# Nanobody mutations against a bacterial DUF2188 domain-containing protein

Target sequence: MPAQERPKLKVYEVAPDPKGGWRGAALGSSRAVAKGATKELVVKRTISAAKRQPAASVRIKGRDGRVQEERTYPRRADPSSSSR

Starting nanobody (VHH): QVQLQESGGGLVQAGGSLRLSCAASGRTDDIALTGWFRQAPGKEREFVAAIDDLDGRTKYVDSVKGRFTISRDNSKNTVYLEMNSLKPEDTAVYYCGASEIFDEDYPGPSDYDYWGQGTQVTVSS

The predicted pose of the binder on its target:
Amino acid sequence: MPAQERPKLKVYEVAPDPKGGWRGAALGSSRAVAKGATKELVVKRTISAAKRQPAASVRIKGRDGRVQEERTYPRRADPSSSSR
Amino acid sequence: QVQLQESGGGLVQAGGSLRLSCAASGRTDDIALTGWFRQAPGKEREFVAAIDDLDGRTKYVDSVKGRFTISRDNSKNTVYLEMNSLKPEDTAVYYCGASEIFDEDYPGPSDYDYWGQGTQVTVSS
């Protein structure tokens, strides 16, 4: 059985909205998944959307357009694997 | 996708109460907002109330504040509208809508992705 492709990591971006406030969207999509006045609110809602994907990351930009943080999901920890 | 089914409508006398239910099935984890809208004959569909699936934040149109309560059950698959102190002007077909997109301003009906078929609420004087 060929295993040629793995599901792609779906990348979301949170950035200032040119119309004011903040906007979260998947890269390559014209439709936002979250809009709001504050970065914190939009990041929270964009993360919620990202968690619905099999694999996703959220790139969080500052007002200068630079990526300040990237979070990758799932963030599962395996609690049974404590080797220390 | 998401399917929505309303229930709980009916005929009630003014001052009475009804509880509407909006049961969601399918990819319900995709829902960011659930809202209730209503449409009276000859009028446009108007916003009544909405609830945020993550934080449980709510918003109401002014004419129903203090009388209507929107809530979500623990399963996150059913949203309710408890309607108290009903008035004849509340008579309408009530629609449940769901959006995959969060907008802090709780948008109008054109921004909702899924709809139920509606349930009639009739308030007699």
């Amino acid at each position: 059985m060929p295993a040629q492709e793995r599901p792609k990591l779906k990348v979301y971006e949170v950035a200032p909205d040119p119309k004011g406030g903040w906007r979260g969207a998947a890269l390559g999509s014209s439709r936002a998944v979250a809009k709001g006045a504050t970065k914190e609110l939009v990041v929270k809602r964009t993360i919620s959307a990202a968690k619905r994907q099999p694999a996703a990351s959220v790139r969080i930009k500052g007002r200068d357009g630079r990526v300040q943080e990237e979070r990758t999901y799932p963030r599962r920890a395996d609690p049974s694997s404590s080797s220390r | 996708q998401v399917q929505l089914q309303e229930s709980g409508g009916g005929l009630v006398q003014a001052g009475g109460s009804l509880r509407l239910s909006c049961a969601a099935s399918g990819r319900t984890d995709d829902i960011a907002l659930t809202g209730w809208f209503r449409q009276a004959p000859g009028k446009e569909r108007e916003f009544v109330a909405a609830i945020d699936d993550l934080d449980g934040r709510t918003k109401y149109v002014d004419s129903v504040k203090g009388r209507f309560t929107i809530s979500r059950d623990n399963s996150k698959n059913t949203v309710y509208l408890e309607m108290n102190s009903l008035k004849p002007e509340d008579t309408a077909v009530y629609y449940c809508g769901a959006s995959e997109i969060f907008d802090e301003d709780y948008p109008g009906p054109s921004d909702y992705d899924y709809w139920g078929q509606g349930t009639q609420v009739t308030v007699s004087s």

Residues are numbered sequentially along each chain, not by an antibody scheme. The site on the DUF2188 protein was strongly basic. It ran from Arg31 through a strand (Val33 to Gly36) and a loop (Ala37, Thr38) to a helical face bearing Leu41, Lys44, Arg45 and Arg52.

In the starting design, the nanobody's CDR3 paired backbone to backbone with that strand through Phe102 and Glu104. Its Asp30, Asp52, Asp55 and Asp113 formed salt bridges with the target's arginines and Lys44.

All structures and binding changes described here were predicted by computer, not measured. Each variant was built on and compared with the reference, the best design up to that point.

## E100R

The modelled interface deteriorated with E100R. Glu100 in CDR3 had only grazed the target's Val33 and Arg52, yet the arginine variant could not be placed reliably. Reversing the charge beside such a basic surface probably introduced repulsion.

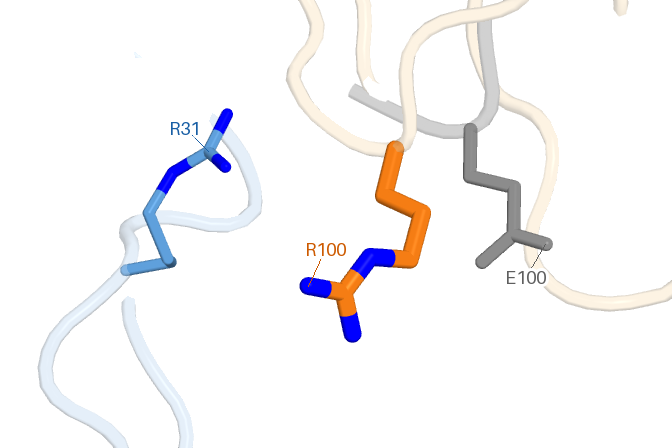
E100R near the target's Arg31, with the old side chain in gray, the new one in orange and target residues in blue. Dashes in these pictures mark polar contacts in a single prediction; some don't hold up in repeat predictions, and the text doesn't count them.

## D55E/R57G

Together, D55E and R57G made the modelled interface deteriorate. In CDR2, Asp55 had formed salt bridges with the target's Lys44 and Arg45, while Arg57 lay close to the like-charged Arg45. The pair kept the acid and removed a possible repulsion, but the binding arrangement became uncertain, and neither mutation could be blamed individually.

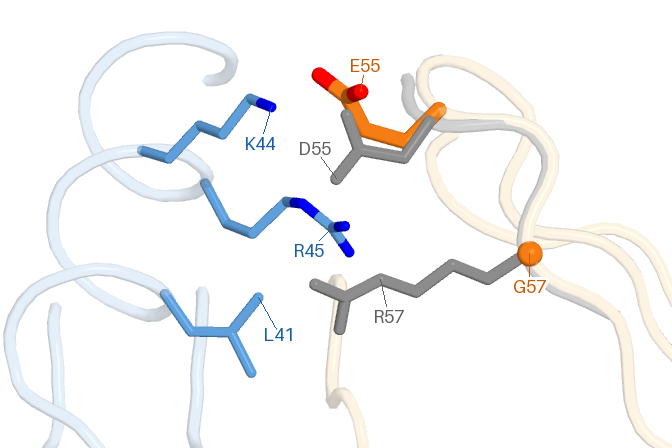
D55E/R57G laid onto the reference pose, with the target's Leu41, Lys44 and Arg45.

## D55W

D55W also caused the modelled interface to deteriorate, leaving no dependable placement. Tryptophan is bulky and uncharged, so it could not reproduce the salt bridges from Asp55 to the target's Lys44 and Arg45, which likely explains the loss.

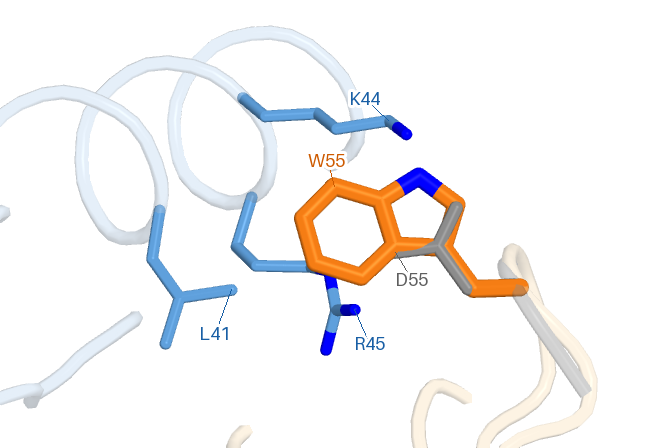
D55W laid onto the reference pose, beside the target's Leu41, Lys44 and Arg45.

## F102Y

With F102Y, the modelled interface deteriorated. Phe102 in CDR3 had made backbone hydrogen bonds to the target's Val33 and Lys35 while resting against Ala34, Leu41 and Arg45. Tyrosine adds only a hydroxyl, but the complex was no longer predicted with confidence, suggesting little room for a polar tip in this largely nonpolar spot.

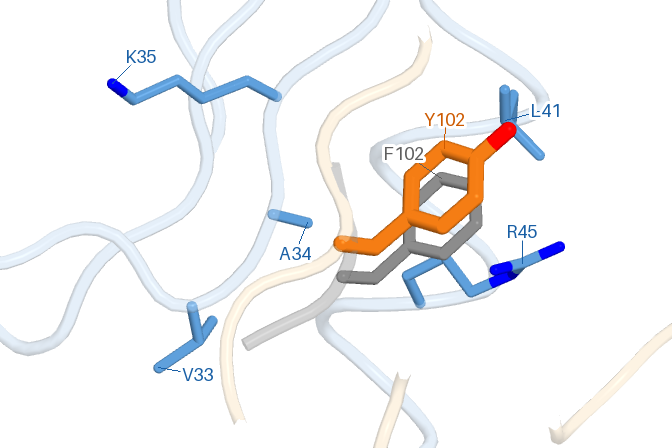
F102Y among the target's Val33, Ala34, Lys35, Leu41 and Arg45.

## D103Y

D103Y improved the modelled interface greatly and became the reference. Like the aspartate before it, this CDR3 tyrosine only brushed the target's Lys35. The gain appeared next door, where the nanobody's Glu104 now lay against the target's Thr38 and hydrogen-bonded to both its backbone and side chain. The ring may have settled CDR3 into a shape that brought Glu104 closer.

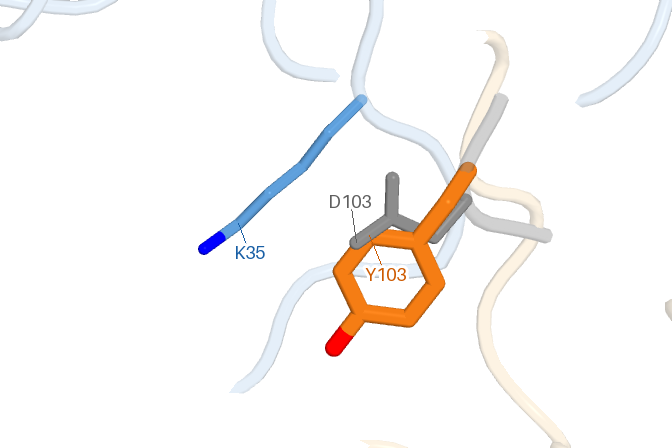
D103Y beside the target's Lys35.

## Y103G

The modelled interface deteriorated sharply under Y103G, and the nanobody had no reliable placement. Tyr103 had made little contact with the target's Lys35, so lost packing seems an insufficient explanation. Flexible glycine may instead have loosened the stretch of CDR3 that paired with the target strand.

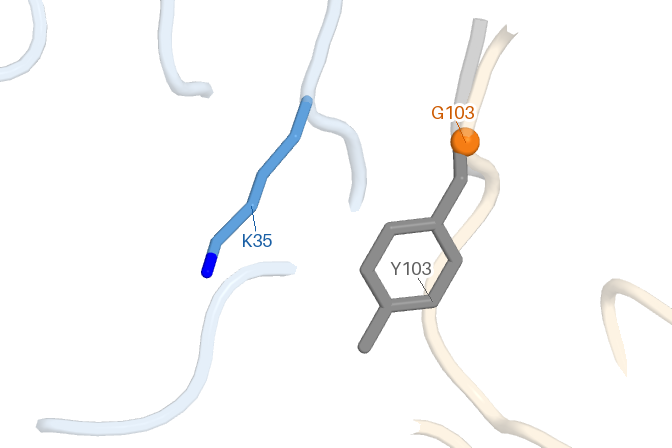
Y103G next to the target's Lys35.

## I101H/E104D

A large deterioration of the modelled interface followed I101H/E104D, with no trustworthy pose. In CDR3, Ile101 had leaned on the target's Arg31, while Glu104 had hydrogen-bonded to Lys35, Ala37 and Thr38 and touched Gly36 and Leu41. Histidine is more polar than isoleucine and aspartate has less reach than glutamate, so either could have contributed.

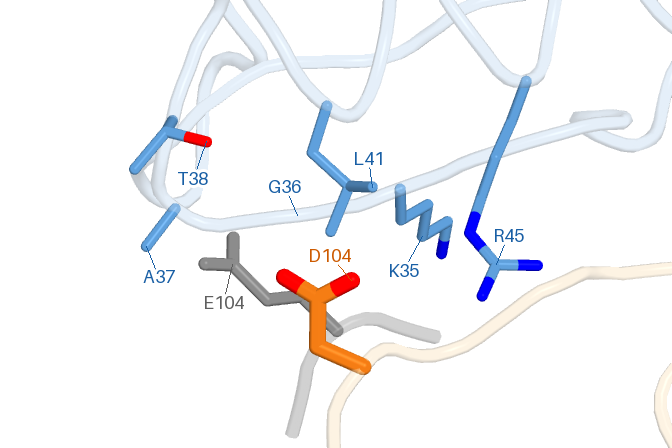
E104D with the target's Lys35 to Thr38, Leu41 and Arg45.

## D29N/D52V

Combining D29N and D52V made the modelled interface deteriorate severely, and the docking became uncertain. Asp29 in CDR1 had used its backbone to hydrogen-bond to the target's Arg52, which asparagine could in principle also do. Valine could not replace the salt bridge from Asp52 in CDR2 to the target's Arg45. That made D52V the likelier cause, though it was not tested alone.

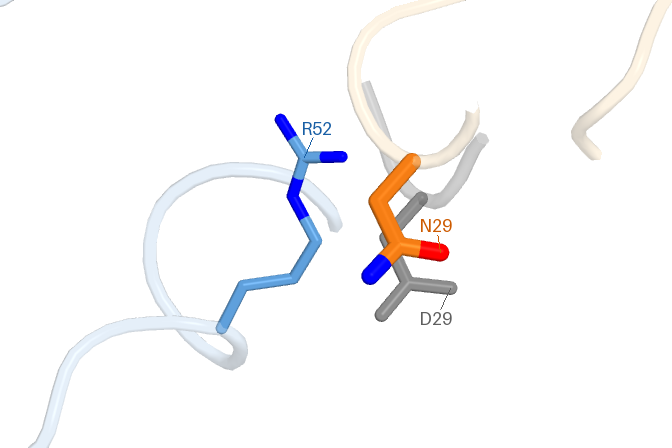
D29N beside the target's Arg52.

## A32S/D113G

For A32S/D113G, the modelled interface deteriorated heavily and no convincing complex emerged. The nanobody's Ala32, in CDR1, had no consistent contact with the target, whereas Asp113 in CDR3 had formed a salt bridge with the target's Arg31. Losing that acid was a plausible cause, but the serine may also have mattered.

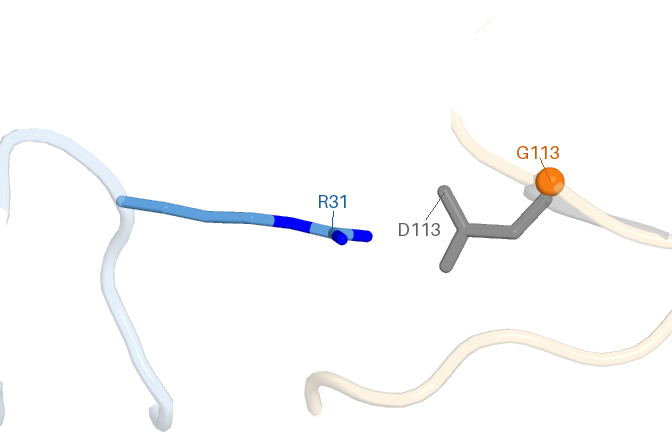
D113G laid onto the reference pose, near the target's Arg31.

## I101S

I101S brought a steep deterioration in the modelled interface, with no reliable pose. Small, polar serine probably could not supply the hydrocarbon surface that Ile101 had set against the target's Arg31.

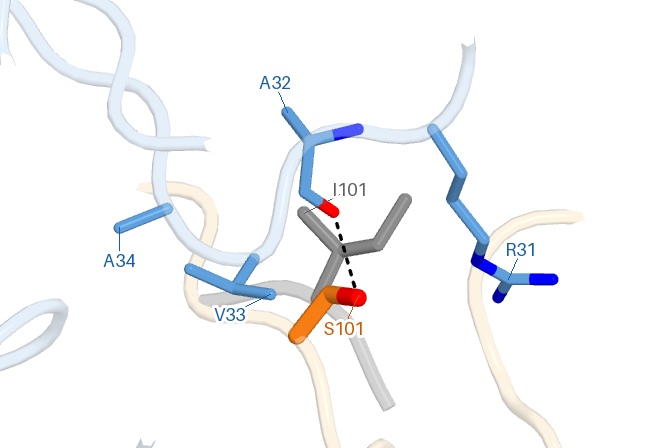
I101S facing the target's Arg31, Ala32, Val33 and Ala34.

## L33R/I101F

The modelled interface deteriorated greatly with L33R/I101F, and the nanobody's position was unresolved. Leu33 in CDR1 had not contacted the target consistently, but arginine there added positive charge to a binder facing a basic site. Phenylalanine swapped the branched side chain beside the target's Arg31 for a larger, flat ring. Their effects could not be separated.

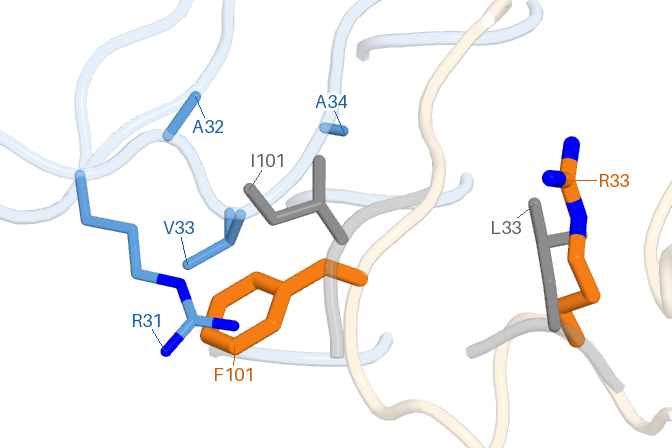
L33R/I101F with the target's Arg31 to Ala34.

## R57S

On its own, R57S made the modelled interface deteriorate substantially. In the reference, Arg57 only skimmed the target's Leu41, and serine made no lasting contact. So small a change in contacts did not explain the result, although the arginine may have helped organize the acidic CDR2 loop.

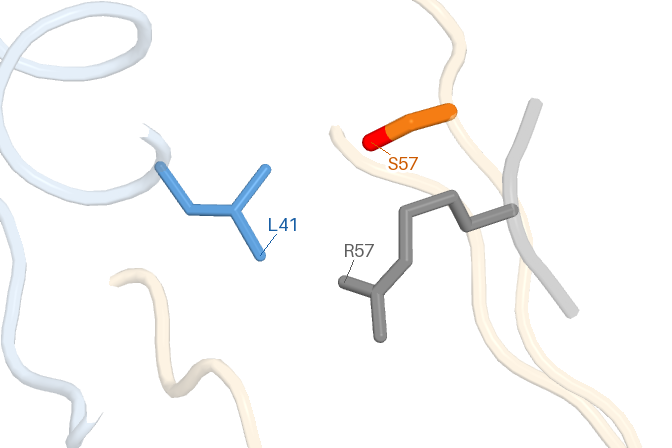
R57S near the target's Leu41.

## I101H

I101H alone produced a large deterioration in the modelled interface and an uncertain pose. As with serine, a polar side chain apparently could not stand in for isoleucine against the target's Arg31. This mutation was enough to account for the I101H/E104D result, leaving the effect of E104D unknown.

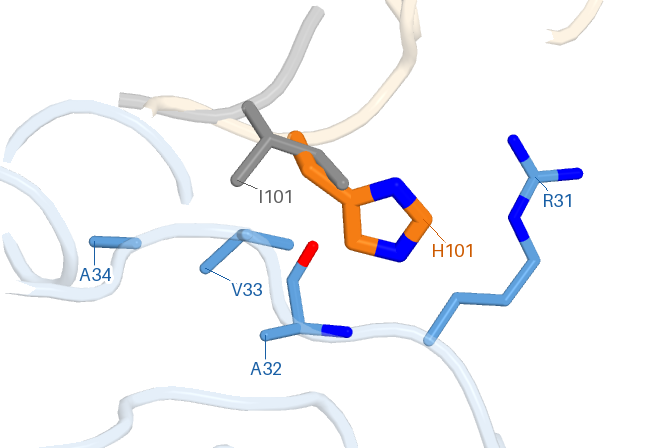
I101H facing the target's Arg31 to Ala34.

## E100S

Under E100S, the modelled interface deteriorated. Serine gained a hydrogen bond to the target's Arg31, where Glu100 had merely grazed Val33. Both replacements tried here removed the acid, suggesting that its charge was useful even without a salt bridge.

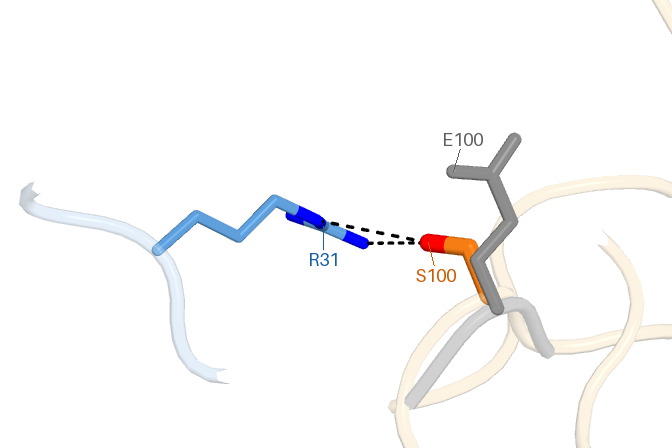
E100S beside the target's Arg31.

## D113P

D113P led the modelled interface to deteriorate. The salt bridge to the target's Arg31 disappeared, proline made no regular contact, and the nanobody's Ile101 lost its hold on the same arginine. Asp113 may have kept Arg31 in position for Ile101, though proline could also have distorted CDR3.

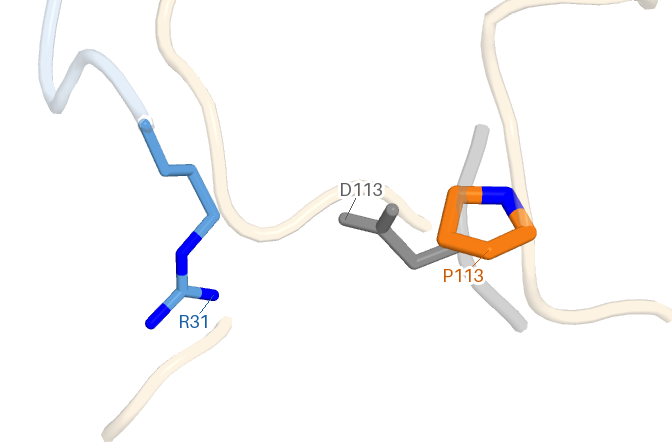
D113P near the target's Arg31.

## A32Y

The modelled interface deteriorated when A32Y was introduced into CDR1. Tyrosine reached the target's Ala49 and Arg52, which alanine had not, but touched them only lightly. Meanwhile the nanobody's Asp55 lost its salt bridge to the target's Lys44, so the added bulk may have nudged the binder along the helical face.

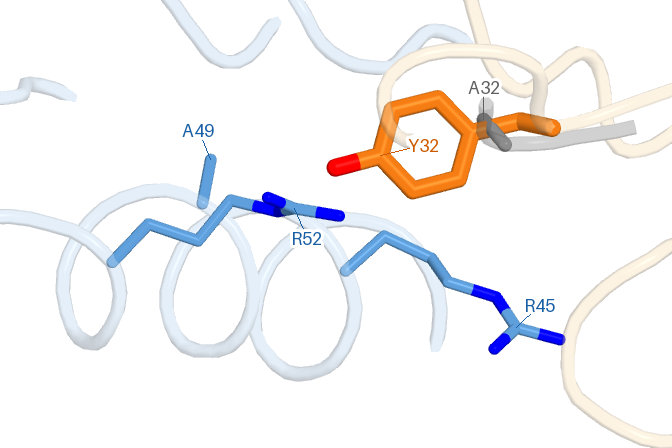
A32Y with the target's Arg45, Ala49 and Arg52.

## D29R/D55E

D29R/D55E improved the modelled interface and became the reference. Arg29 gave up the backbone hydrogen bond to the target's Arg52 and made only faint contact with it. The longer Glu55 kept the salt bridge to the target's Lys44 and also lay against that side chain, while the nanobody's Asp53 gained a salt bridge to the target's Arg45.

These contacts pointed toward D55E, but neither mutation was isolated. The earlier D55E/R57G variant may have suffered from losing Arg57, as R57S did, although it also lacked Tyr103.

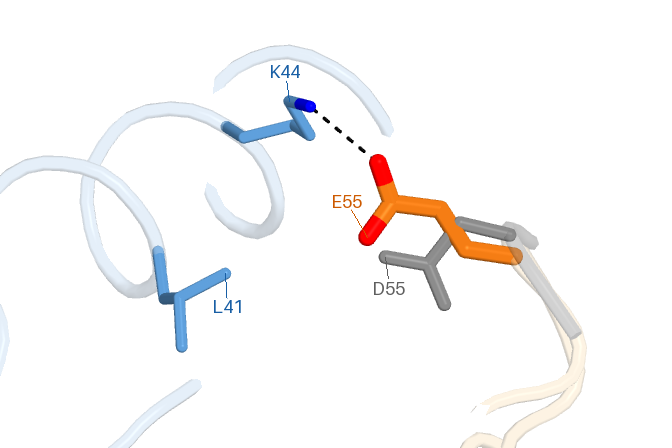
D55E with the target's Leu41 and Lys44.

## L33I

With L33I, the modelled interface improved, and this variant became the reference. Neither side chain touched the target consistently, and the nanobody's Leu54 lost its contact with the target's Lys44. The contacts did not explain the gain, which may have come from packing within the nanobody.

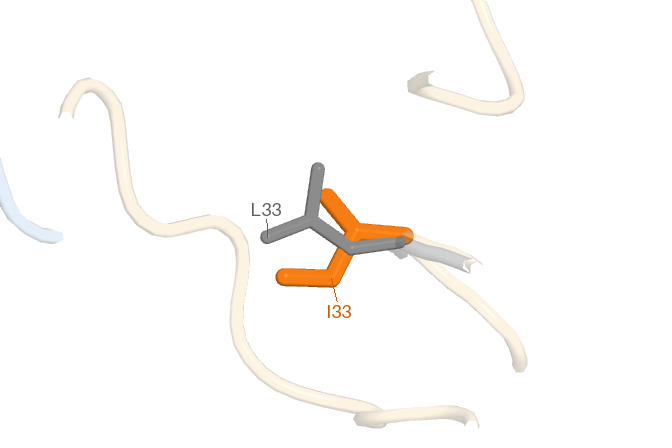
L33I, with no target residue close enough to be drawn.

## Final design

The best design carried D29R/L33I/D55E/D103Y. Its modelled interface was greatly improved over the start and was predicted with confidence.

Final sequence: QVQLQESGGGLVQAGGSLRLSCAASGRTRDIAITGWFRQAPGKEREFVAAIDDLEGRTKYVDSVKGRFTISRDNSKNTVYLEMNSLKPEDTAVYYCGASEIFYEDYPGPSDYDYWGQGTQVTVSS

In this model, Tyr103 rested against the target's Lys35, and Asp52, Glu55 and Asp113 formed salt bridges with the target's Arg45, Lys44 and Arg31, respectively. Arg29 sat near the target's like-charged Arg52, so it had no evident benefit of its own.

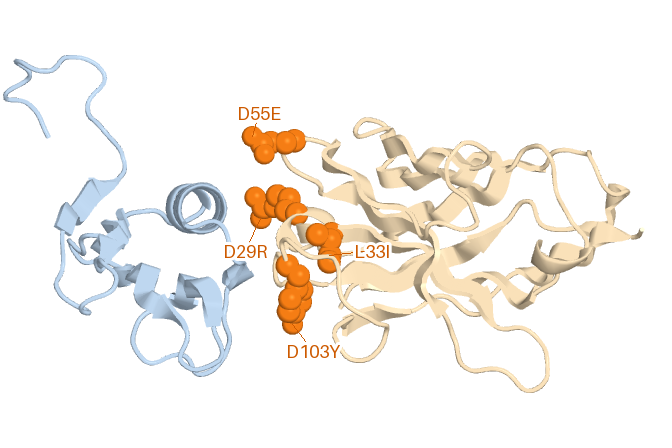
The final complex, with the target in pale blue, the nanobody in pale orange and side chains that differ from the start as orange spheres.

## What the predictions favor

The predictions favored a CDR3 that paired with the target's Val33 to Lys35 strand. It carried a branched, nonpolar Ile101 against the target's Arg31, Phe102 without a hydroxyl over Ala34 and Arg45, and tyrosine at 103 beside Lys35. Glu104 extended the hydrogen bonding to the target's Ala37 and Thr38.

Around this core, the predictions favored acids at nanobody positions 52, 55 and 113, facing the target's Arg45, Lys44 and Arg31, and another at 100. The evidence for Asp52 and Glu104 rested on contacts and paired mutations. Arg57 and Ile33 were also preferred despite making little or no contact.

The changes to avoid in the nanobody were removing those acids or Arg57, and placing polar residues at 101, tyrosine at 102, glycine at 103 or a bulky ring at 32 or 55.